This case concerned a putative transcriptional regulator from bacteria, or possibly one domain of it, and a minibinder of 84 residues meant to recognize it. Every pose and every verdict on binding described here was computed; none was measured at the bench.

The target chain read: MNIEKIRKRYIPMSETMFYILFSLQEERHGYAIMQYVRKLTKERIILGAGTIYQSLGKLESDGLIIHVKEIDRKKIYAITDTGEQILLEEAQRIKEIYHIVEGLL

The starting binder read: NEENETPEERRERQVRRVLMYGLKKLVDKVYENDKLSPAQRAKRLSIIARAMMAVERRYGPSDDEDDGFDEDSFLDAIAFLAAQ

Here is the predicted structure of the unmutated complex.
Amino acid sequence: MNIEKIRKRYIPMSETMFYILFSLQEERHGYAIMQYVRKLTKERIILGAGTIYQSLGKLESDGLIIHVKEIDRKKIYAITDTGEQILLEEAQRIKEIYHIVEGLL
Amino acid sequence: NEENETPEERRERQVRRVLMYGLKKLVDKVYENDKLSPAQRAKRLSIIARAMMAVERRYGPSDDEDDGFDEDSFLDAIAFLAAQ
């Protein structure tokens, strides 16, 4: 799939997908993703197993993440170069929104 | 907390554990099948994930890693449910 099609599919990104992809800048298994996002968002976002595996399947199918290895029967995932590019483009979109609304804060 | 559960709450928790264990084993099988394309893997994972979501909607959220659930616990839970 070319990068333009991926941009259309993923930008703007859902909050769930954003945090899953963000967490995979480090190698993590599914439970570690949930715990990281839970801690990062101060308990606002607690991801269920179904949501995680559905998101992981979609992201892997579109080439934004890969299954890297298995440790202690846990599937380890990591972001790809394509995934990082899309993550940074979405982060730039969010940064632009922040600057627009900054005066309200 | 298992110690303060009603019998019904205990049954539902055990049903959730049995179902989620089976679904996690299906995830394992998807990754063990090295003949699947990434698209085929994603399709199968999506089906399993929807089943996991249905289990969580019916029986409450689960934590994949915190139950200490293993094959022996799975067999015990099946035996418990069969005795109901």

The starting binder was largely helical, with two longer helices followed by a loop and a third helix. How it sat on the target was unclear, because no reliable pose was predicted for it. In each round, one or more edits were made to the running best, and the result was compared with that design.

The first round combined p.Ala42Gln and p.Glu56Leu, both in the binder's second helix. With no dependable starting pose, neither old residue could be assigned a contact. The edited design was expected to be a weaker binder, and the running best was kept. Its pose was no clearer, so the contacts could not explain the result. In general terms, the edits had put a longer polar chain at 42 and exchanged a negative charge for a greasy side chain at 56.

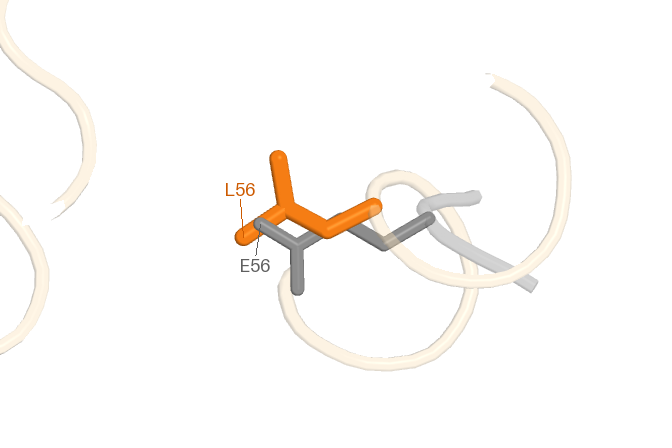
Close-up of p.Glu56Leu, with the old side chain in gray and the new one in orange; no target residue (blue) is close enough to be drawn. Each close-up shows one of several predicted models, with close polar atoms joined by dashes; the description keeps to bonds found in a majority of the models.

The second round paired p.Met20Leu in the first helix with p.Ala49Ser in the second. The contacts of the old residues were again unknown. Predicted affinity decreased, so the edits were dropped. No trustworthy pose emerged, and the contacts offered no reason. Leucine kept position 20 hydrophobic, while serine added a small polar group at 49.

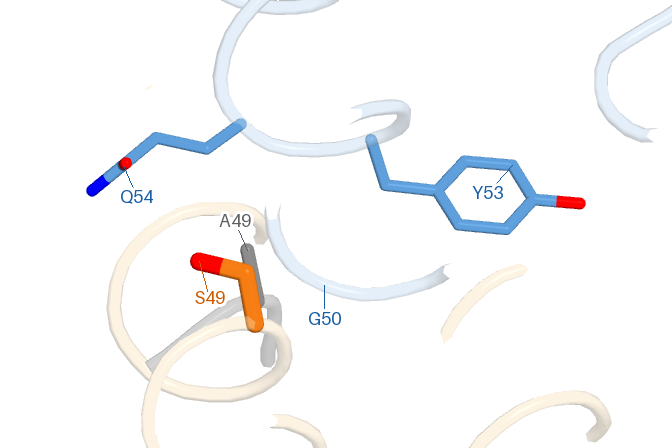
Close-up of p.Ala49Ser, with the target's Gly50, Tyr53 and Gln54.

The third round brought p.Ala42Gly in the second helix and p.Asp67Glu in the third, still without a reliable picture of what the old residues touched. This pair was predicted to be beneficial and became the new running best. A usable pose now appeared, in which the binder's Gly42 grazed the target's Gly57 and Ser61, while Glu67 had no lasting contact. Glycine's small size may have eased a close approach at 42, although the two edits were not separated.

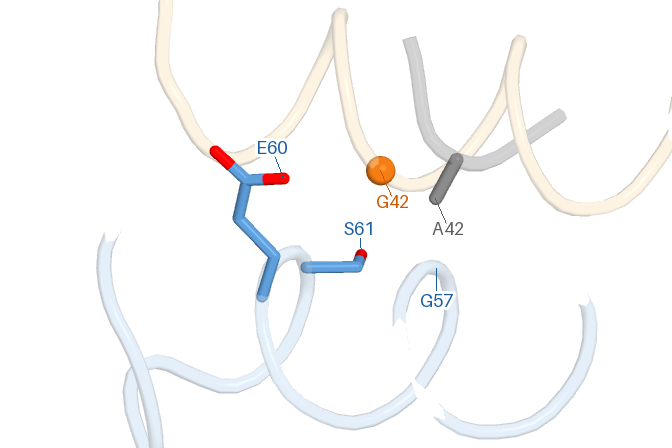
Close-up of p.Ala42Gly, with the target's Gly57, Glu60 and Ser61.

The fourth round joined p.Ala39Ile and p.Glu65Tyr. In the running best, the binder's Ala39 lightly brushed the target's Ser61, and Glu65, in the third helix, lay against the target's Tyr31. The double variant was expected to be a weaker binder and was set aside. The pose became unreliable, so no new contacts could be read. Both replacements were bulkier, which may have been hard to accommodate, but the contacts could not show which one mattered.

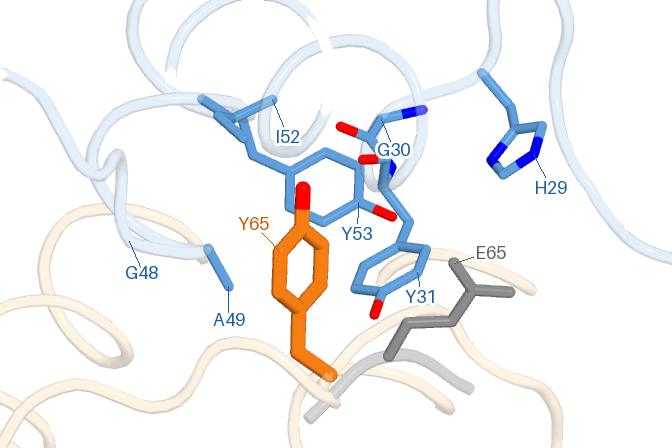
Close-up of p.Glu65Tyr, with nearby target residues including Tyr31, Ala49, Ile52 and Tyr53.

The fifth round made three edits within the second helix: p.Ser46Ala, p.Ala49Gly and p.Arg50Lys. The binder's Ser46 and Arg50 had only light contact with the target's Gln54, whereas Ala49 was packed against the target's Tyr53 and Gln54. Predicted affinity increased by a large margin, and all three edits were carried forward. Ala46 now rested on the target's Gly57 and Lys50 on Gln54, while Gly49 kept only light contacts with Gly50, Tyr53 and Gln54. Elsewhere, the binder's Leu45 reached the target's Tyr53 and Leu56, and Met53 reached Thr51. Smaller side chains at 46 and 49 may have let the helix settle closer, but the gain belonged to the set.

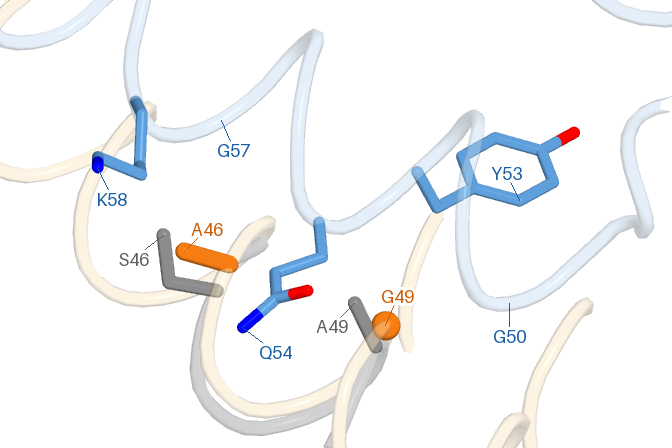
Close-up of p.Ser46Ala and p.Ala49Gly, with the target's Gly50, Tyr53, Gln54, Gly57 and Lys58.

The sixth round tested p.Met20Asn with p.Leu45Val. The binder's Met20 made slight contact with the target's Ala49, and Leu45 was packed against the target's Tyr53, Leu56 and Gly57. Together the edits were predicted to be beneficial, and the design carrying them became the running best. Asn20 had no steady contact, and Val45 kept Tyr53 and Gly57 but not Leu56. The binder's Lys24 now lay on the target's Tyr53, Ala46 added Gln54, and Asp64 formed a salt bridge with Arg38. In exchange, Glu65 left the target's Tyr31, and Glu56 lost a hydrogen bond to the backbone of Ala49. The new charge pairing may have helped, though neither edit was tested alone.

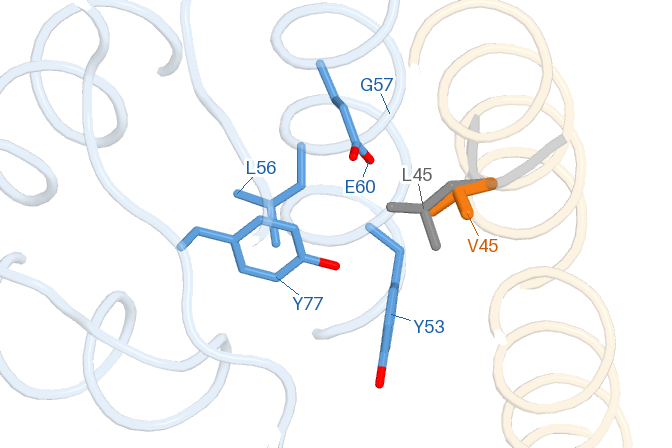
Close-up of p.Leu45Val, with the target's Tyr53, Leu56, Gly57, Glu60 and Tyr77.

The seventh round altered three charged residues through p.Arg41Glu, p.Glu56Lys and p.Glu67Asp. The binder's Arg41 formed a salt bridge with the target's Glu60, and Glu56 a hydrogen bond to the backbone of Gly50. Glu67 rested on the target's Tyr31 and paired with Lys74. The triple variant was expected to be a much weaker binder and was rejected. No reliable pose remained. Placing a negative charge at 41, where the target offered Glu60, would be expected to cause repulsion, but the share of each edit stayed unknown.

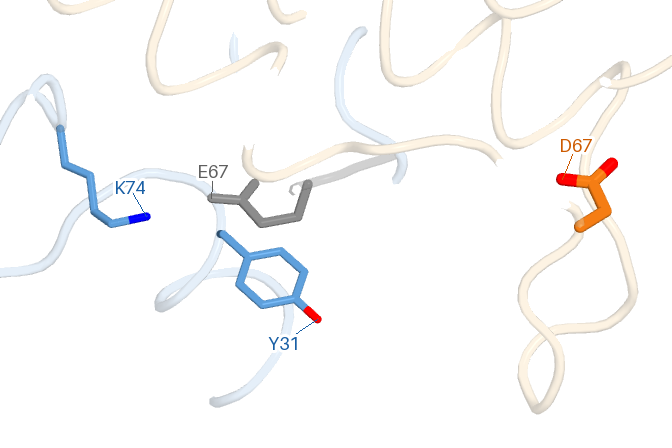
Close-up of p.Glu67Asp, with the variant laid onto the earlier design's pose and the target's Tyr31 and Lys74 drawn.

The eighth round combined p.Met53Ala in the second helix with p.Asp63Pro in the loop that follows. The binder's Met53 was packed against the target's Gly50, Thr51 and Gln54; Asp63 had no steady partner. Predicted affinity decreased sharply, and the running best stood. Ala53 held only Gly50, and Pro63 still touched nothing lastingly. The binder's Lys24 and Glu67 also lost their places against the target's Tyr53 and Tyr31, although Glu56 gained a hydrogen bond to the backbone of Ala49. The shorter side chain accounted for some lost contact, but proline may have disturbed the loop as well.

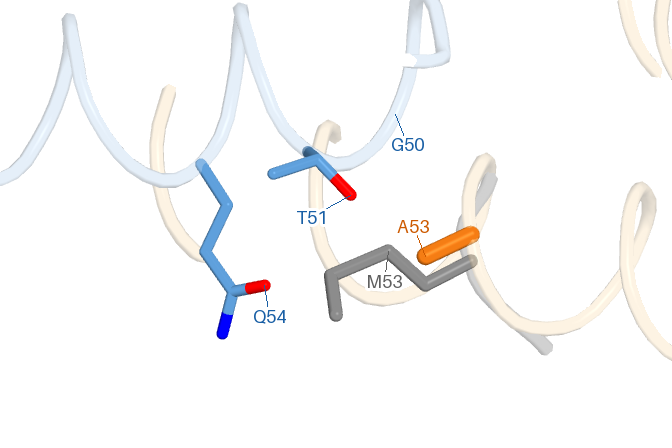
Close-up of p.Met53Ala, with the target's Gly50, Thr51 and Gln54.

The ninth round set p.Asp63Pro beside p.Leu26Glu in the first helix. Neither of the binder's old residues had a steady contact with the target. The pair was predicted to be deleterious, and neither edit was kept. Glu26 remained without a partner, while Pro63 touched the target's Tyr31 lightly. The binder's Asp28 gained a salt bridge with the target's Arg73, but Glu67 no longer rested on Tyr31. That loss may have contributed, though the direct contacts of the edited residues explained little.

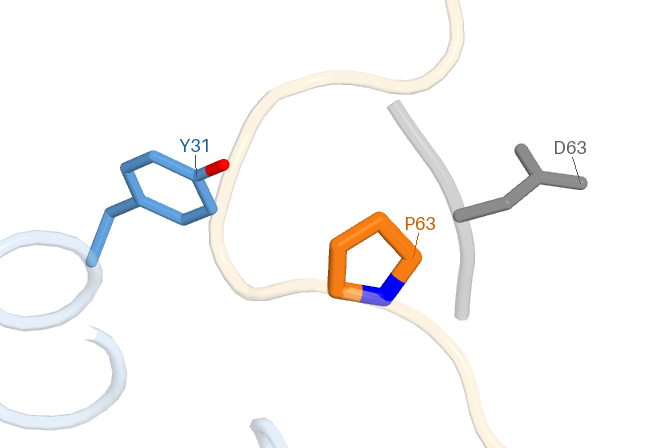
Close-up of p.Asp63Pro, with the target's Tyr31.

The tenth round replaced two charged residues with leucine, as p.Arg41Leu and p.Glu67Leu. The binder's Arg41 was paired with the target's Glu60, and Glu67 with Lys74, while also lying on Tyr31. This variant was expected to be a far weaker binder, so the running best was unchanged. Leu41 only skimmed Glu60. Leu67 kept Tyr31 and added the target's Met34 and Ala49. The extra hydrophobic contact apparently did not make up for two lost salt bridges, though the cost of each was not isolated.

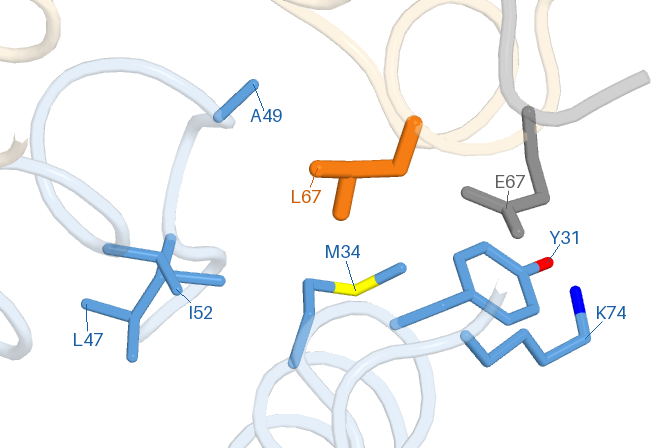
Close-up of p.Glu67Leu, with target residues including Tyr31, Met34, Ala49 and Lys74.

The eleventh round tried p.Asp28Asn in the first helix and p.Pro38Gln in the second. The binder's Asp28 formed a salt bridge with the target's Lys75, and Pro38 lightly touched Glu60 and Ser61. Predicted affinity decreased, and both edits were discarded. Asn28 held Lys75 by a hydrogen bond alone, while Gln38 packed on Glu60 and hydrogen-bonded to its backbone. The binder's Lys25 was no longer close to the like-charged Arg73 of the target, but Asp64 lost its salt bridge with Arg38. Weaker charge pairing was a plausible reason, despite the contacts gained at 38.

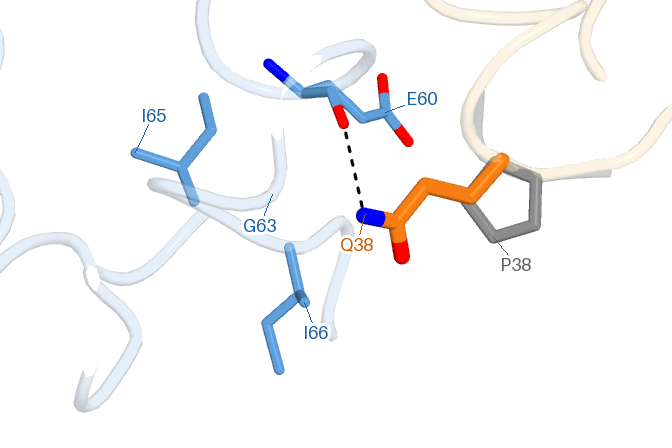
Close-up of p.Pro38Gln, with the target's Glu60, Gly63, Ile65 and Ile66.

The twelfth round combined p.Met52Tyr with p.Asp63Pro. The binder's Met52 was packed against the target's Gly50 and Tyr53, and Asp63 had no steady contact. The double variant was predicted to be deleterious and was not carried forward. Tyr52 kept both neighbors and added Ala49, while Pro63 remained unengaged. However, the binder's Lys24 came away from the target's Tyr53, and Asp64 lost its pairing with Arg38. Those distant losses may have outweighed the local gain.

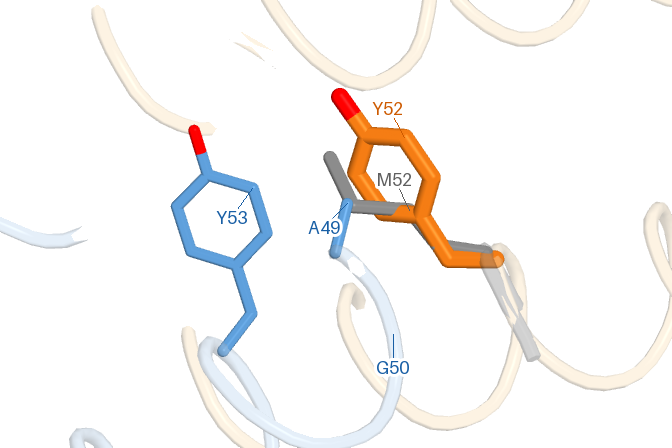
Close-up of p.Met52Tyr, with the target's Ala49, Gly50 and Tyr53.

The thirteenth round returned to p.Met53Ala, now beside p.Ala39Glu. The binder's Met53 was packed on the target's Gly50, Thr51 and Gln54, and Ala39 brushed Ser61. The combination was predicted to be neutral, and the running best was retained. Ala53 kept only Gly50, Glu39 still brushed Ser61, and the binder's Met52 exchanged Gly50 for Ala49. The contacts did not explain why losing two of Met53's neighbors cost so little. The result did suggest that p.Met53Ala alone was not enough to account for the eighth round's large drop.

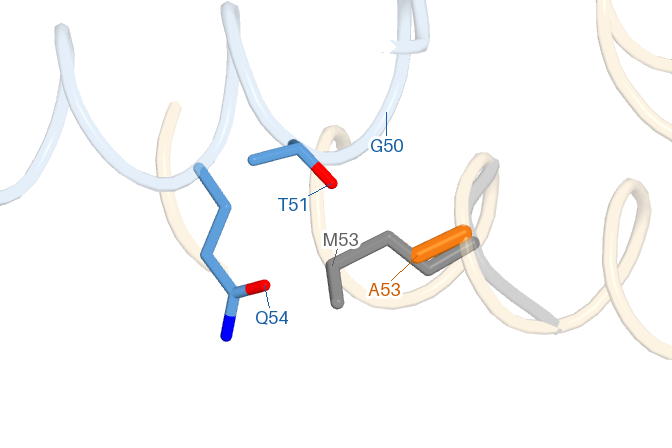
Close-up of p.Met53Ala, made here alongside p.Ala39Glu, with the target's Gly50, Thr51 and Gln54.

The fourteenth round put p.Met52Tyr together with p.Glu2Tyr, the latter in the loop at the start of the chain. The binder's Met52 lay on the target's Gly50 and Tyr53; Glu2 had no steady contact. The result was expected to be a weaker binder, and the edits were dropped. Tyr52 again added Ala49, Tyr2 found no partner, and the binder's Asp28 gained a salt bridge with the target's Arg73. Lys24 once more lost Tyr53. The larger aromatic ring at 52 may have displaced that neighbor, since the same loss had accompanied it before.

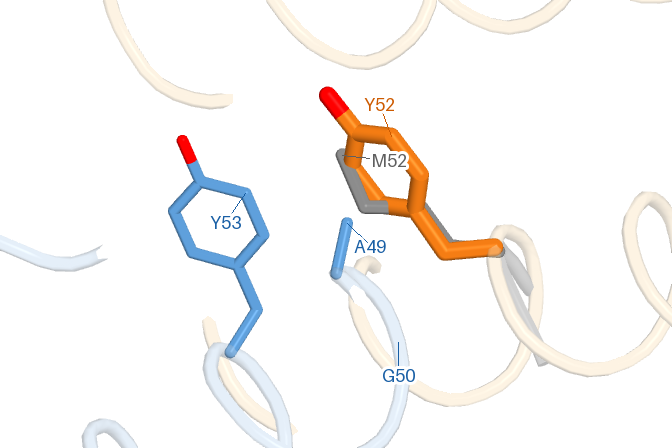
Close-up of p.Met52Tyr, made here alongside p.Glu2Tyr, with the target's Ala49, Gly50 and Tyr53.

The fifteenth round shortened two side chains through p.Lys24Asn and p.Glu56Ser. The binder's Lys24 rested on the target's Tyr53, and Glu56 was hydrogen-bonded to the backbone of Gly50. Predicted affinity fell steeply, leaving the running best in place. The pose was no longer reliable, so replacement contacts could not be named. Both edits removed charge and reach, which may have weakened the two anchors, but their effects could not be divided.

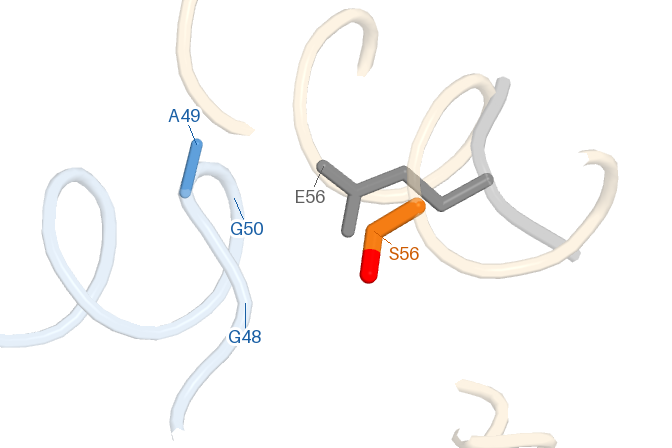
Close-up of p.Glu56Ser, with the variant laid onto the earlier design's pose and the target's Gly48, Ala49 and Gly50 drawn.

The sixteenth round joined p.Tyr31Gln in the first helix with p.Gly42Asn in the second. The binder's Tyr31 was hydrogen-bonded to the target's Glu60 and Tyr77 and packed on His67, Lys75 and Tyr77. Gly42 ran lightly past Gly57, Lys58, Glu60 and Ser61. The pair was predicted to be strongly deleterious and was rejected. The interface could no longer be placed with confidence. Glutamine lacked the aromatic ring of tyrosine, and asparagine added bulk at a tight position; either change could have contributed.

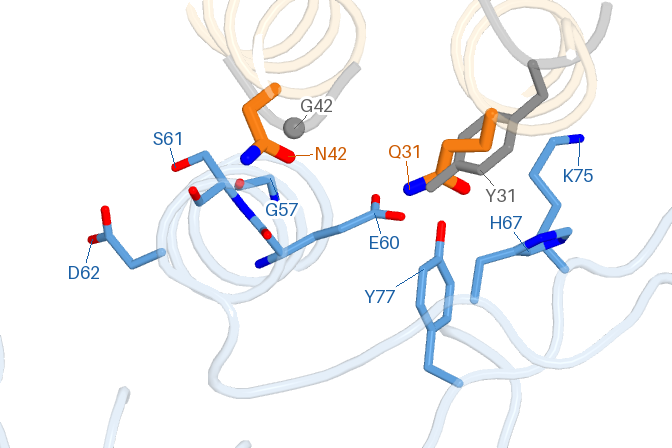
Close-up of p.Tyr31Gln and p.Gly42Asn, with the variant laid onto the earlier design's pose and target residues including Gly57, Glu60, Lys75 and Tyr77 drawn.

The seventeenth round tested p.Ala46Ser and p.Glu67Met. The binder's Ala46 was packed on the target's Gln54 and Gly57, while Glu67 lay on Tyr31 and paired with Lys74. Little change in binding was predicted, and the running best stayed as it was. Ser46 kept Gly57 and hydrogen-bonded to the backbone of Gln54. Met67 kept Tyr31 and added the target's Ala49 and Ile52. The binder's Met52 and Ser62 also gained contacts with Ala49. New polar and hydrophobic contacts may have balanced the lost salt bridge.

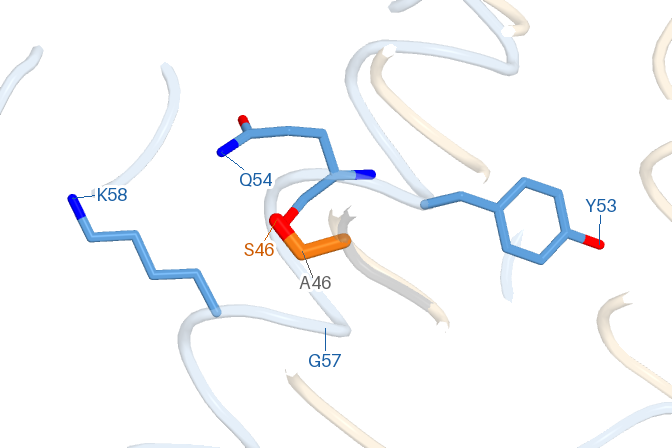
Close-up of p.Ala46Ser, with the target's Tyr53, Gln54, Gly57 and Lys58.

The eighteenth round made p.Tyr31Glu, p.Ala46Asn and p.Ser62Tyr together. The binder's Tyr31 had its hydrogen bonds to the target's Glu60 and Tyr77 and its packing on His67, Lys75 and Tyr77. Ala46 rested on Gln54 and Gly57, and Ser62 lightly met Ala49. The triple variant was expected to be a much weaker binder and was not adopted. Glu31 kept only Lys75 and Tyr77. Asn46 packed on Gly57 and hydrogen-bonded to the backbone of Gln54, while Tyr62 packed on Ala49. The binder's Val27 and Asp28 both lost Lys75. A negative charge facing the target's Glu60 was a likely handicap, though three edits shared the result.

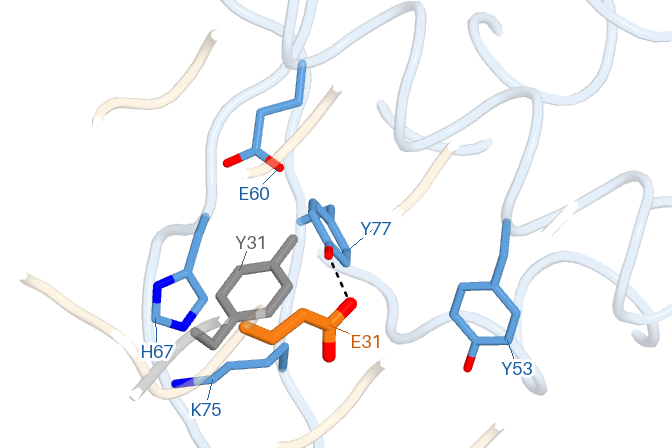
Close-up of p.Tyr31Glu, with the target's Tyr53, Glu60, His67, Lys75 and Tyr77.

The overall best was therefore the design that emerged from the sixth round, predicted to bind far better than the starting binder and with a confident modelled interface. Its sequence read: NEENETPEERRERQVRRVLNYGLKKLVDKVYENDKLSPAQRGKRVAIIGKAMMAVERRYGPSDDEDEGFDEDSFLDAIAFLAAQ

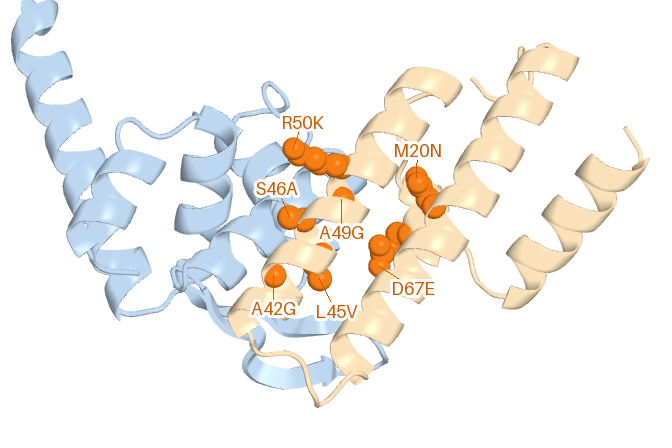
The whole final complex, with the target in pale blue, the binder in pale orange and the side chains that differ from the start shown as orange spheres.

For this target, the predictions favored a binder whose first two helices carried most of the interface, with support from the third. In the first helix, position 31 called for tyrosine, which combined an aromatic surface with hydrogen bonds to the target's Glu60 and Tyr77; glutamine and glutamate both appeared in much weaker designs. Lysine at 24 lay on the target's Tyr53, and an acid at 28 suited Lys75.

In the second helix, small residues were favored at 42, 46 and 49, close to the target's Gly50, Gln54 and Gly57. Serine was tolerated at 46 but not favored at 49, in each case alongside another edit. Valine at 45 and methionine at 52 supplied hydrophobic contact, and lysine at 50 met Gln54. Arginine at 41 matched Glu60, and glutamate at 56 reached the backbone of Gly50; every replacement tried at these two positions came in a losing combination.

In the third helix, aspartate at 64 answered the target's Arg38. Glutamate at 67 paired with Lys74, yet methionine there was part of a neutral round, so that charge seemed helpful rather than essential.

The predictions advised against bulk at 42, tyrosine at 52 and the loss of positive charge at 41. Proline at 63 was also suspect, having appeared in three losing pairs, though never alone. Most edits were tested in company, so these preferences remained inferences about positions, not proven rules.